# Residue replacements in a nanobody designed against KhpA

The target is the RNA-binding protein KhpA from Clostridia.

Target sequence: MSELVLFIAKSLVDNPDAVSVETKQDGDYTVIELHVAEGDMGKVIGKQGRIAKAIRTVVKAASVRENKKYMVEIA

Starting nanobody, numbered sequentially rather than by an antibody scheme: QVQLVESGGGLVQAGGSLRLSCAASGSIGDDDFMGWYRQAPGKQRELVAAIDRGIIIIYADSVKGRFTISRDNAKNTVYLQMNSLKPGDTAVYYCNLLMFYDDDEYDYWGQGTQVTVSS

The two are predicted to dock like this:
Amino acid sequence: MSELVLFIAKSLVDNPDAVSVETKQDGDYTVIELHVAEGDMGKVIGKQGRIAKAIRTVVKAASVRENKKYMVEIA
Amino acid sequence: QVQLVESGGGLVQAGGSLRLSCAASGSIGDDDFMGWYRQAPGKQRELVAAIDRGIIIIYADSVKGRFTISRDNAKNTVYLQMNSLKPGDTAVYYCNLLMFYDDDEYDYWGQGTQVTVSS
Repeated sequence: MSELVLFIAKSLVDNPDAVSVETKQDGDYTVIELHVAEGDMGKVIGKQGRIAKAIRTVVKAASVRENKKYMVEIA
Repeated sequence: QVQLVESGGGLVQAGGSLRLSCAASGSIGDDDFMGWYRQAPGKQRELVAAIDRGIIIIYADSVKGRFTISRDNAKNTVYLQMNSLKPGDTAVYYCNLLMFYDDDEYDYWGQGTQVTVSS
């Protein structure tokens, strides 16, 4: 799951080399910690919101298909 | 028509804590974000934290580990717990709702609340 989130983020930001991902467990949730360059943060949530929308779509589908709980924390 | 009712803010000493609240009127979709931006004098408004309905949480690097955003979906209310406050956190904090309809997006803003952190 984290590799797919990483791929999506790298495909959509201006600074793909600054993108990294880590995974941790928080109770029942697998938390995917995504880091982007500060200048790319506007693209995550911004007026087009393409990164957040793409990640949400994939994470929702994976959560249902795998019967797992995922959360994405972006910084 | 969406209205944002925000509360909290004030003056605290460095190392202190504050909790901001923002309640949205109306219906909010699964993809919509609520959160806070802040603007200090002479600086651009910057994202602080945002949350959707429970999958994605976003933090600015400068606040990660110190601030926690949470959401009560039944009340359409978001909370920002601000711990370990620093003078650099001094700013006007604006509640934001980013709504998505089809391929369009719409921003709604609160009136802003002052947070002042003294040393």

All structures and effects on binding described here come from computation, not from experiment.

## Mutant 1: I56R

I56R, in the binder's CDR2, greatly reduces predicted binding. Ile56 rests against the target's Ala52, Arg56 and Ile74, where a helix meets a strand. The mutant cannot be placed reliably, so its contacts are unknown, but a long, positive side chain probably fits poorly in a largely nonpolar site beside another arginine.

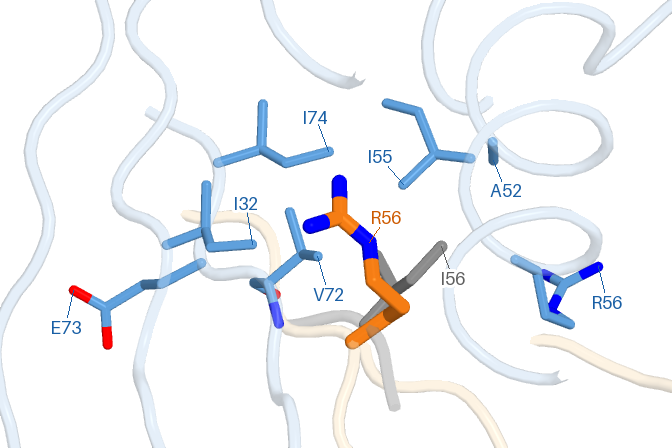
I56R overlaid on the earlier pose, with the old side chain gray, the new one orange, and target residues, including Ala52, Arg56 and Ile74, blue. Dashes in these pictures mark polar contacts in a single prediction; the text goes by what most predictions agree on, which may be fewer bonds.

## Mutant 2: D52E

With D52E in CDR2, predicted binding is reduced relative to the starting design. The binder's Asp52 forms a salt bridge with the target's Arg56. Glutamate keeps that bridge and also lies against the arginine, so the contacts do not explain the loss. Its extra methylene may be awkward where aspartate already reaches.

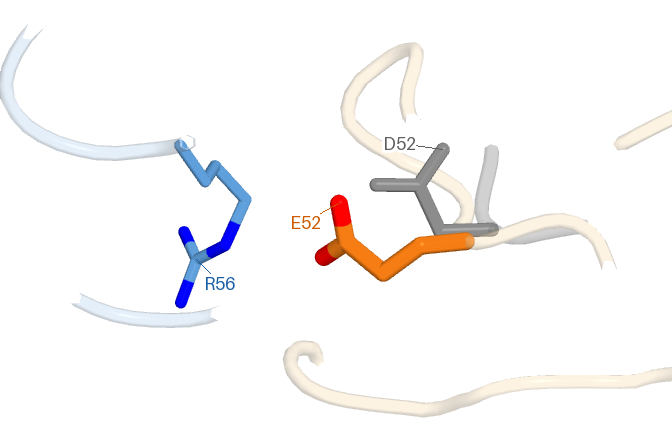
D52E beside the target's Arg56.

## Mutant 3: Y59G and L98F

Pairing Y59G in CDR2 with L98F in CDR3 reduces predicted binding. The binder's Tyr59 leans on the target's Glu73 and shares a backbone hydrogen bond with its Ile74, while Leu98 touches the target's Ile45. No dependable pose emerges for the mutant. Glycine could loosen the paired backbone, or phenylalanine could crowd its site, but the effects cannot be separated.

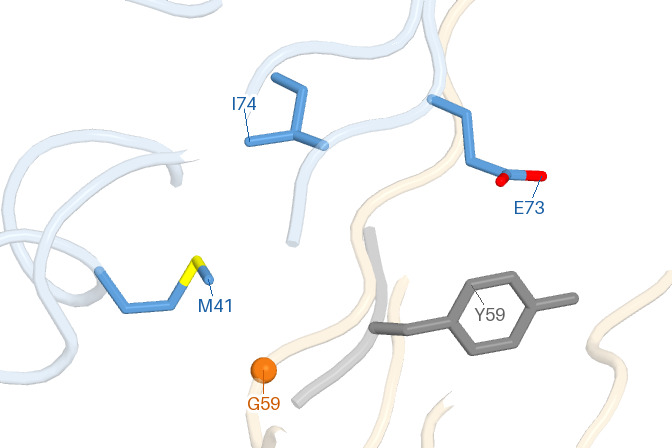
Y59G superimposed on the earlier pose, with the target's Met41, Glu73 and Ile74.

## Mutant 4: I58L and F100Y

Pairing I58L in CDR2 with F100Y in CDR3 improves predicted binding. Leu58 keeps isoleucine's contacts with the target's Met41 and Ile45 but trades Ile74 for Val44. Phe100 only grazes the target's Ile45 and Gln48, whereas Tyr100 settles against both, reaches Gly49 and hydrogen-bonds to the Ile45 backbone. The binder's Ile56 also picks up the target's Ile55.

The added hydroxyl plausibly anchors the ring, although either replacement could be responsible for the gain. Both are carried forward.

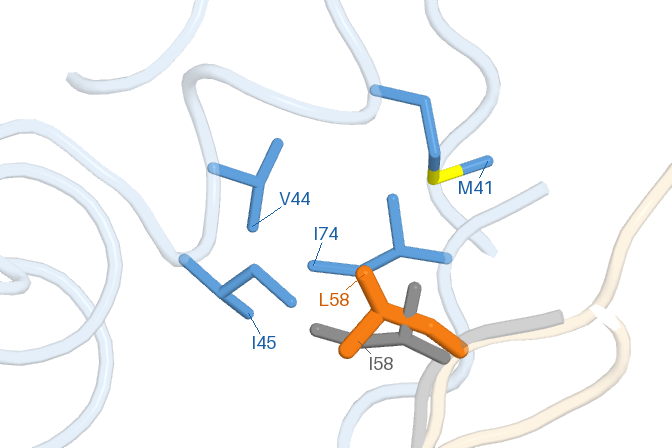
I58L among the target's Met41, Val44, Ile45 and Ile74.

## Mutant 5: G54E

Predicted binding is improved when G54E is added in CDR2. Gly54 has no side chain and only brushes the target's Met71. Glutamate extends along the target's Arg56 and Lys60 and forms a salt bridge with the lysine, suggesting that an acid suits this positive face of the helix.

Elsewhere, the binder's Leu47 meets the target's Met41, and the binder's Ile55 and Ile57 meet Met71. Binder Ile55 leaves target Lys60, and binder Ile56 leaves target Ile55. G54E joins the best design so far.

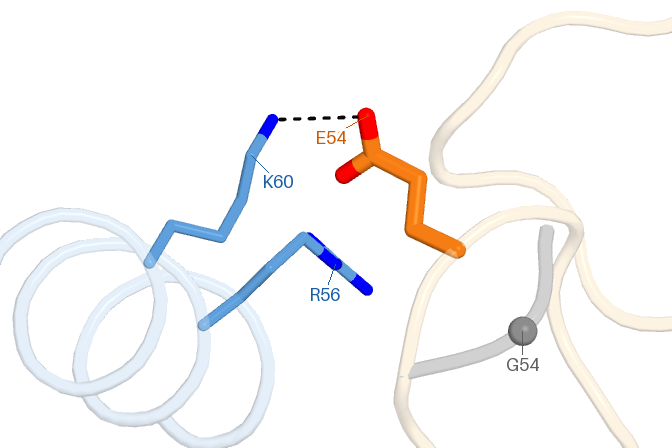
G54E with the target's Arg56 and Lys60.

## Mutant 6: L98T

The CDR3 replacement L98T improves predicted binding and is kept. Leucine and threonine both sit against the target's Ile45, so the contacts offer no clear reason. A smaller side chain may fit more comfortably here. That would agree with the result for the mutant containing L98F, though Y59G clouds the comparison.

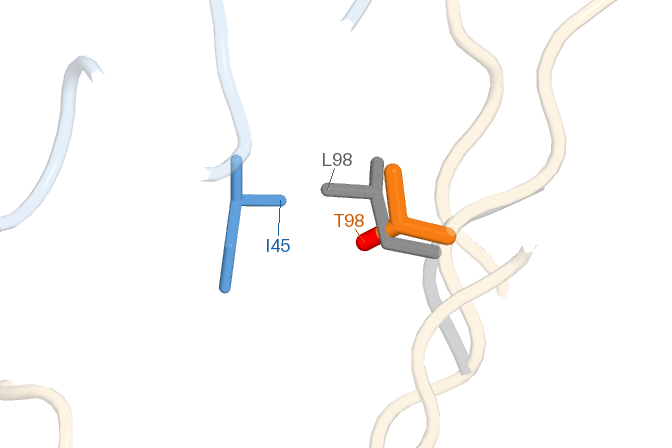
L98T next to the target's Ile45.

## Mutant 7: D52Y

D52Y in CDR2 sharply reduces predicted binding. It removes the charge that pairs with the target's Arg56 and introduces a bulky ring, and the resulting complex is too uncertain to interpret. Taken with D52E, this suggests that both the charge and the short reach of aspartate matter.

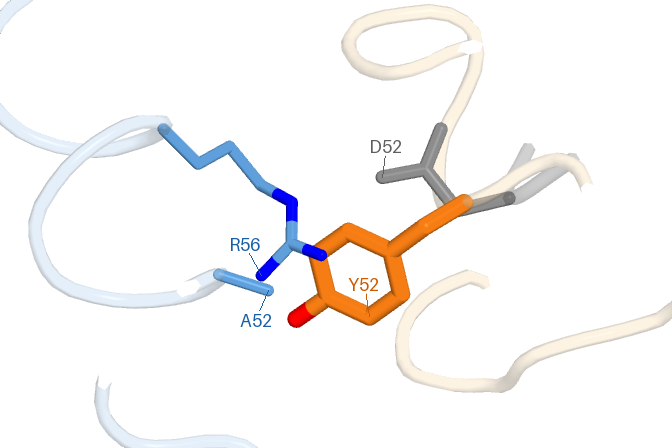
D52Y overlaid on the earlier pose, near the target's Ala52 and Arg56.

## Mutant 8: I56F

Predicted binding is reduced by I56F in CDR2. In the best design so far, Ile56 touches the target's Ala52 and Arg56. Phenylalanine keeps these and reaches the target's Ile55, Val72 and Ile74, while the binder's Leu58 and Glu105 gain packing against Ile74 and Gln48, respectively.

However, the binder's Glu54 no longer lies against the target's Arg56 and Lys60, and the binder's Ile55 loses Met71. The ring may make room for itself at its neighbours' expense, so a longer list of contacts need not mean a better fit.

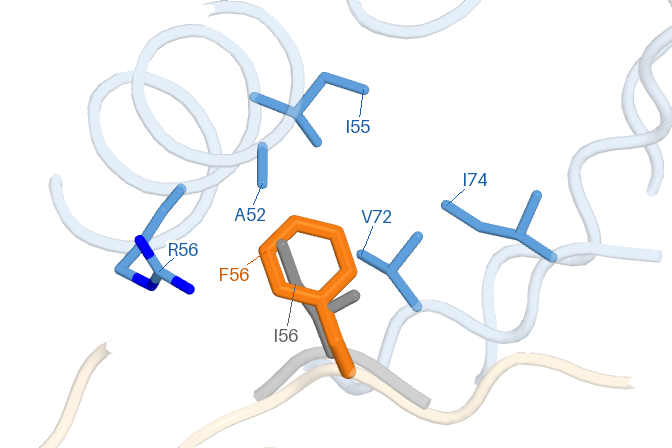
I56F amid the target's Ala52, Ile55, Arg56, Val72 and Ile74.

## Mutant 9: D31E and I55H

Together, D31E in CDR1 and I55H in CDR2 reduce predicted binding. Glu31 preserves aspartate's packing and salt bridge with the target's Arg56. His55 retains the target's Val59 and the backbone bond to Val72, and adds a hydrogen bond to the Tyr70 backbone, but it gives up Arg56 and Met71. The contacts change more at position 55, although this pair alone cannot assign the loss.

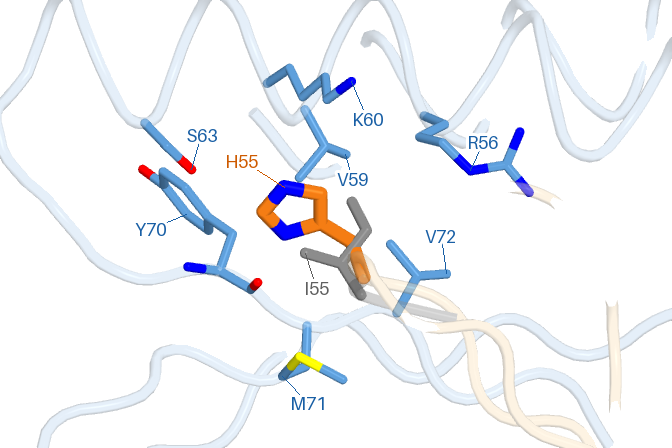
I55H with nearby target residues, including Arg56, Val59, Tyr70 and Met71.

## Mutant 10: E105Q

E105Q in CDR3 leaves predicted binding essentially unchanged. Glu105 lies against Gly46 in a target loop and hydrogen-bonds to the backbone of Lys47 and Gln48. Glutamine keeps only the Gln48 bond. Its amide can still form hydrogen bonds, and the negative charge appears dispensable. The best design so far retains glutamate.

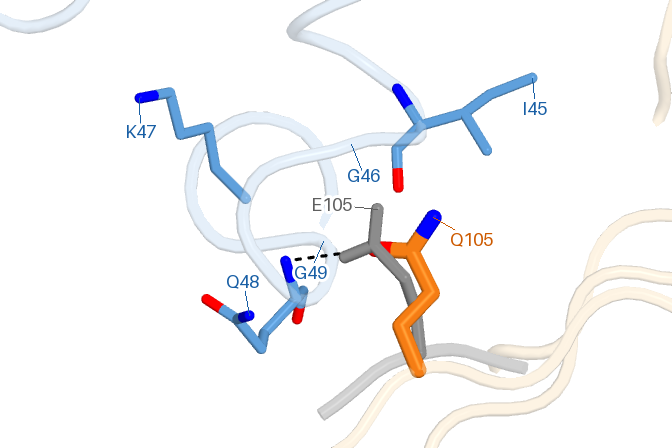
E105Q alongside the target's Ile45 through Gly49.

## Mutant 11: I55H

On its own, I55H reduces predicted binding, so this CDR2 replacement is costly without D31E. Histidine touches the target's Val59 and Lys60, bonds to the Tyr70 backbone and keeps the backbone pairing with Val72. It again loses Arg56 and Met71, and the binder's Glu54 loses its packing against the target's Arg56 and Lys60. The new hydrogen bond apparently does not repay the loss of isoleucine's nonpolar fit.

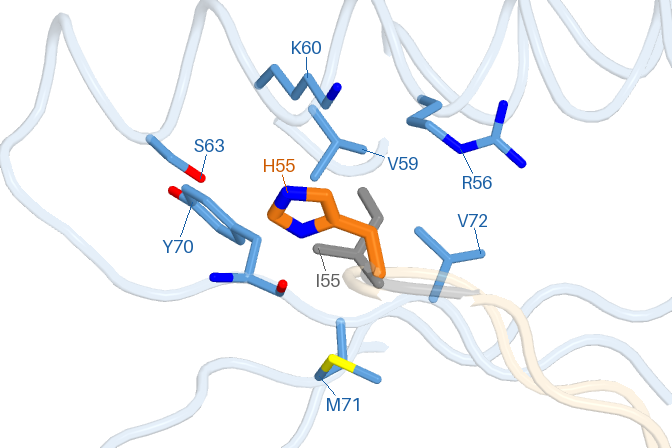
I55H shown with target residues including Val59, Lys60, Tyr70 and Val72.

## Mutant 12: I55R

With I55R, predicted binding is greatly reduced. The backbone bond to the target's Val72 survives, but the side chain now rests on Lys60 in place of Arg56, Val59 and Met71. As with histidine, lost nonpolar packing is a likely cause. Putting a positive charge near the target's Arg56 and Lys60 may explain the heavier penalty.

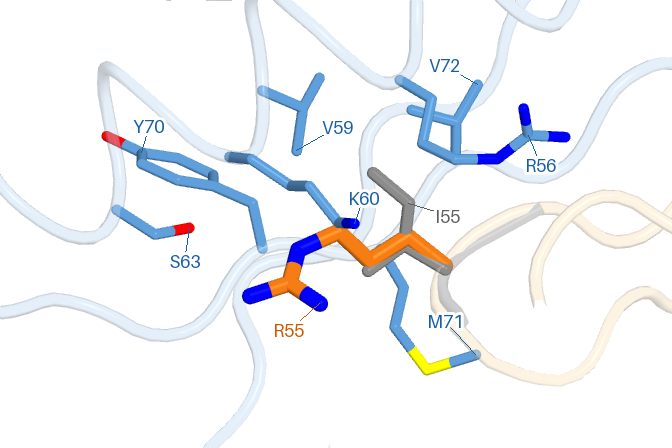
I55R near target residues including Arg56, Val59, Lys60 and Met71.

## Mutant 13: D104K

Predicted binding stays about the same with D104K in CDR3. Aspartate and lysine alike make only glancing contact with the target's Gln48. Even a charge reversal is tolerated, probably because this position sits at the fringe of the interface. The replacement is not kept.

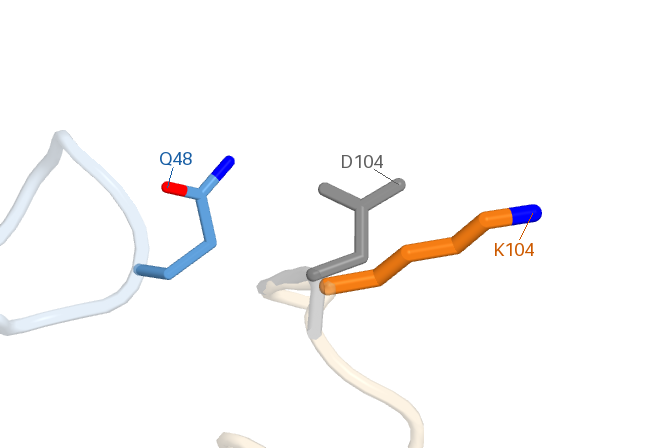
D104K and the target's Gln48.

## Mutant 14: F33V and I57F

Combining F33V in CDR1 with I57F in CDR2 strongly reduces predicted binding. Phe33 covers the target's Ile45 and Ala52, while Ile57 touches the target's Met71 and pairs with the backbone of Val72 and Ile74. The mutant has no trustworthy placement. Valine might leave a gap over the helices, and phenylalanine might disturb the strand pairing, but neither is tested alone.

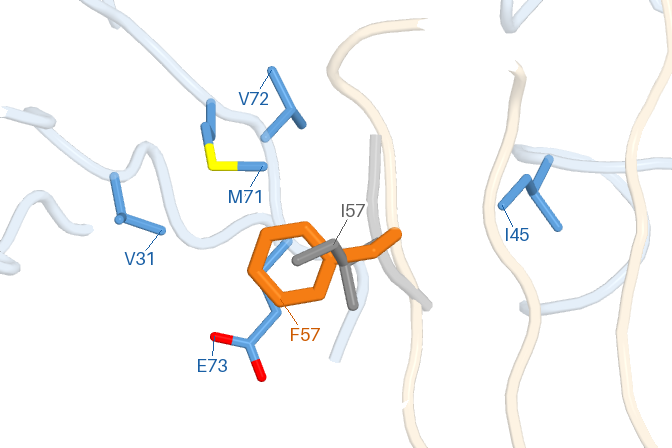
I57F superimposed on the earlier pose, with target residues including Met71, Val72 and Glu73.

## Mutant 15: F33Y

F33Y in CDR1 reduces predicted binding by a wide margin. Tyrosine hydrogen-bonds to the target's Arg56 but abandons phenylalanine's contacts with Ile45 and Ala52. The binder's Ile56 also loses the target's Ala52, and Leu58 shifts from the target's Met41 and Val44 to Ile74. Accommodating the hydroxyl seems to disrupt a nonpolar cluster that phenylalanine fills well.

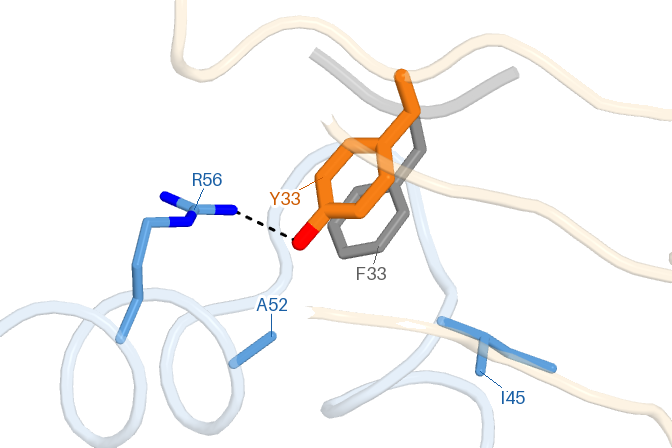
F33Y with the target's Ile45, Ala52 and Arg56.

## Mutant 16: Y100N

Predicted binding is sharply reduced by Y100N in CDR3. Tyr100 lies across the target's Ile45, Gln48 and Gly49 and bonds to the Ile45 backbone, whereas asparagine scarcely reaches Ile45 and Gln48. The binder's Glu105 also loses its bond to the target's Gln48 backbone. A polar group is probably of little use here without the ring's reach and surface.

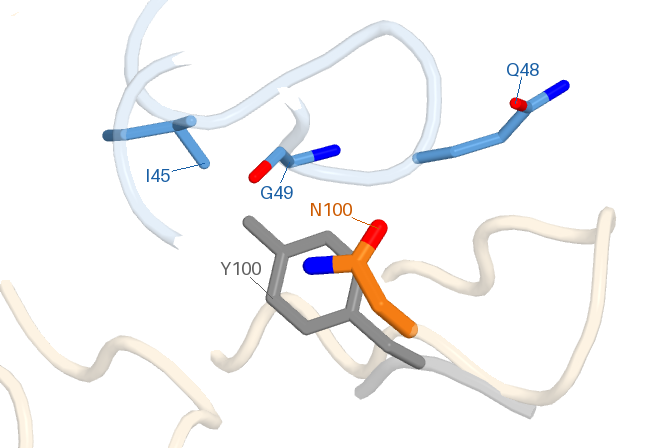
Y100N beside the target's Ile45, Gln48 and Gly49.

## The resulting design

The best design overall is mutant 6, which carries G54E, I58L, L98T and F100Y. Its predicted binding is greatly improved over the start, and its interface is modelled with confidence.

Final sequence: QVQLVESGGGLVQAGGSLRLSCAASGSIGDDDFMGWYRQAPGKQRELVAAIDREIIILYADSVKGRFTISRDNAKNTVYLQMNSLKPGDTAVYYCNLTMYYDDDEYDYWGQGTQVTVSS

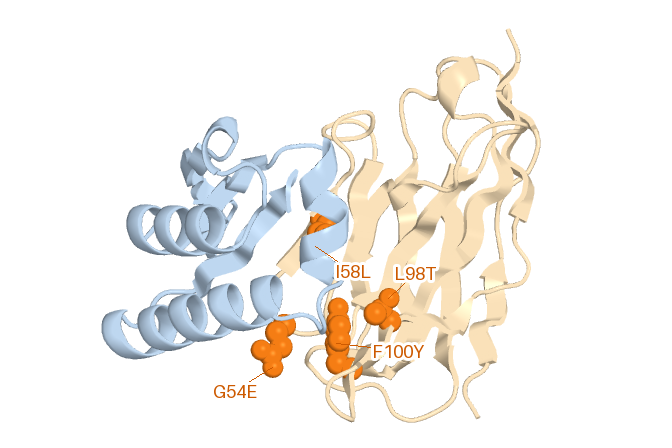
The whole final complex, with the target pale blue, the binder pale orange and the side chains that differ from the start as orange spheres.

## What KhpA wants from a binder

The predictions favor a CDR2 that pairs its backbone, at positions 55, 57 and 59, with the target strand at Val72 and Ile74. Around that pairing, they favor well-fitted nonpolar side chains: the binder's Phe33, Ile55, Ile56 and Leu58 cover the target's Met41, Val44, Ile45, Ala52 and Val59.

Acidic residues are preferred facing the target's Arg56 and Lys60, with the binder's Asp31 and a short Asp52 meeting the arginine and Glu54 meeting the lysine. In CDR3, the models favor a compact threonine at 98 and a tyrosine at 100 that combines packing with a hydrogen bond to the target's backbone. Binder positions 104 and 105 tolerate the charge changes tried.

The predictions argue against arginine at binder position 55 or 56, histidine at 55, extra bulk at 52 or 56, a hydroxyl on the ring at 33 and a short polar residue at 100. A new hydrogen bond is unlikely to help if it costs the nonpolar packing already in place.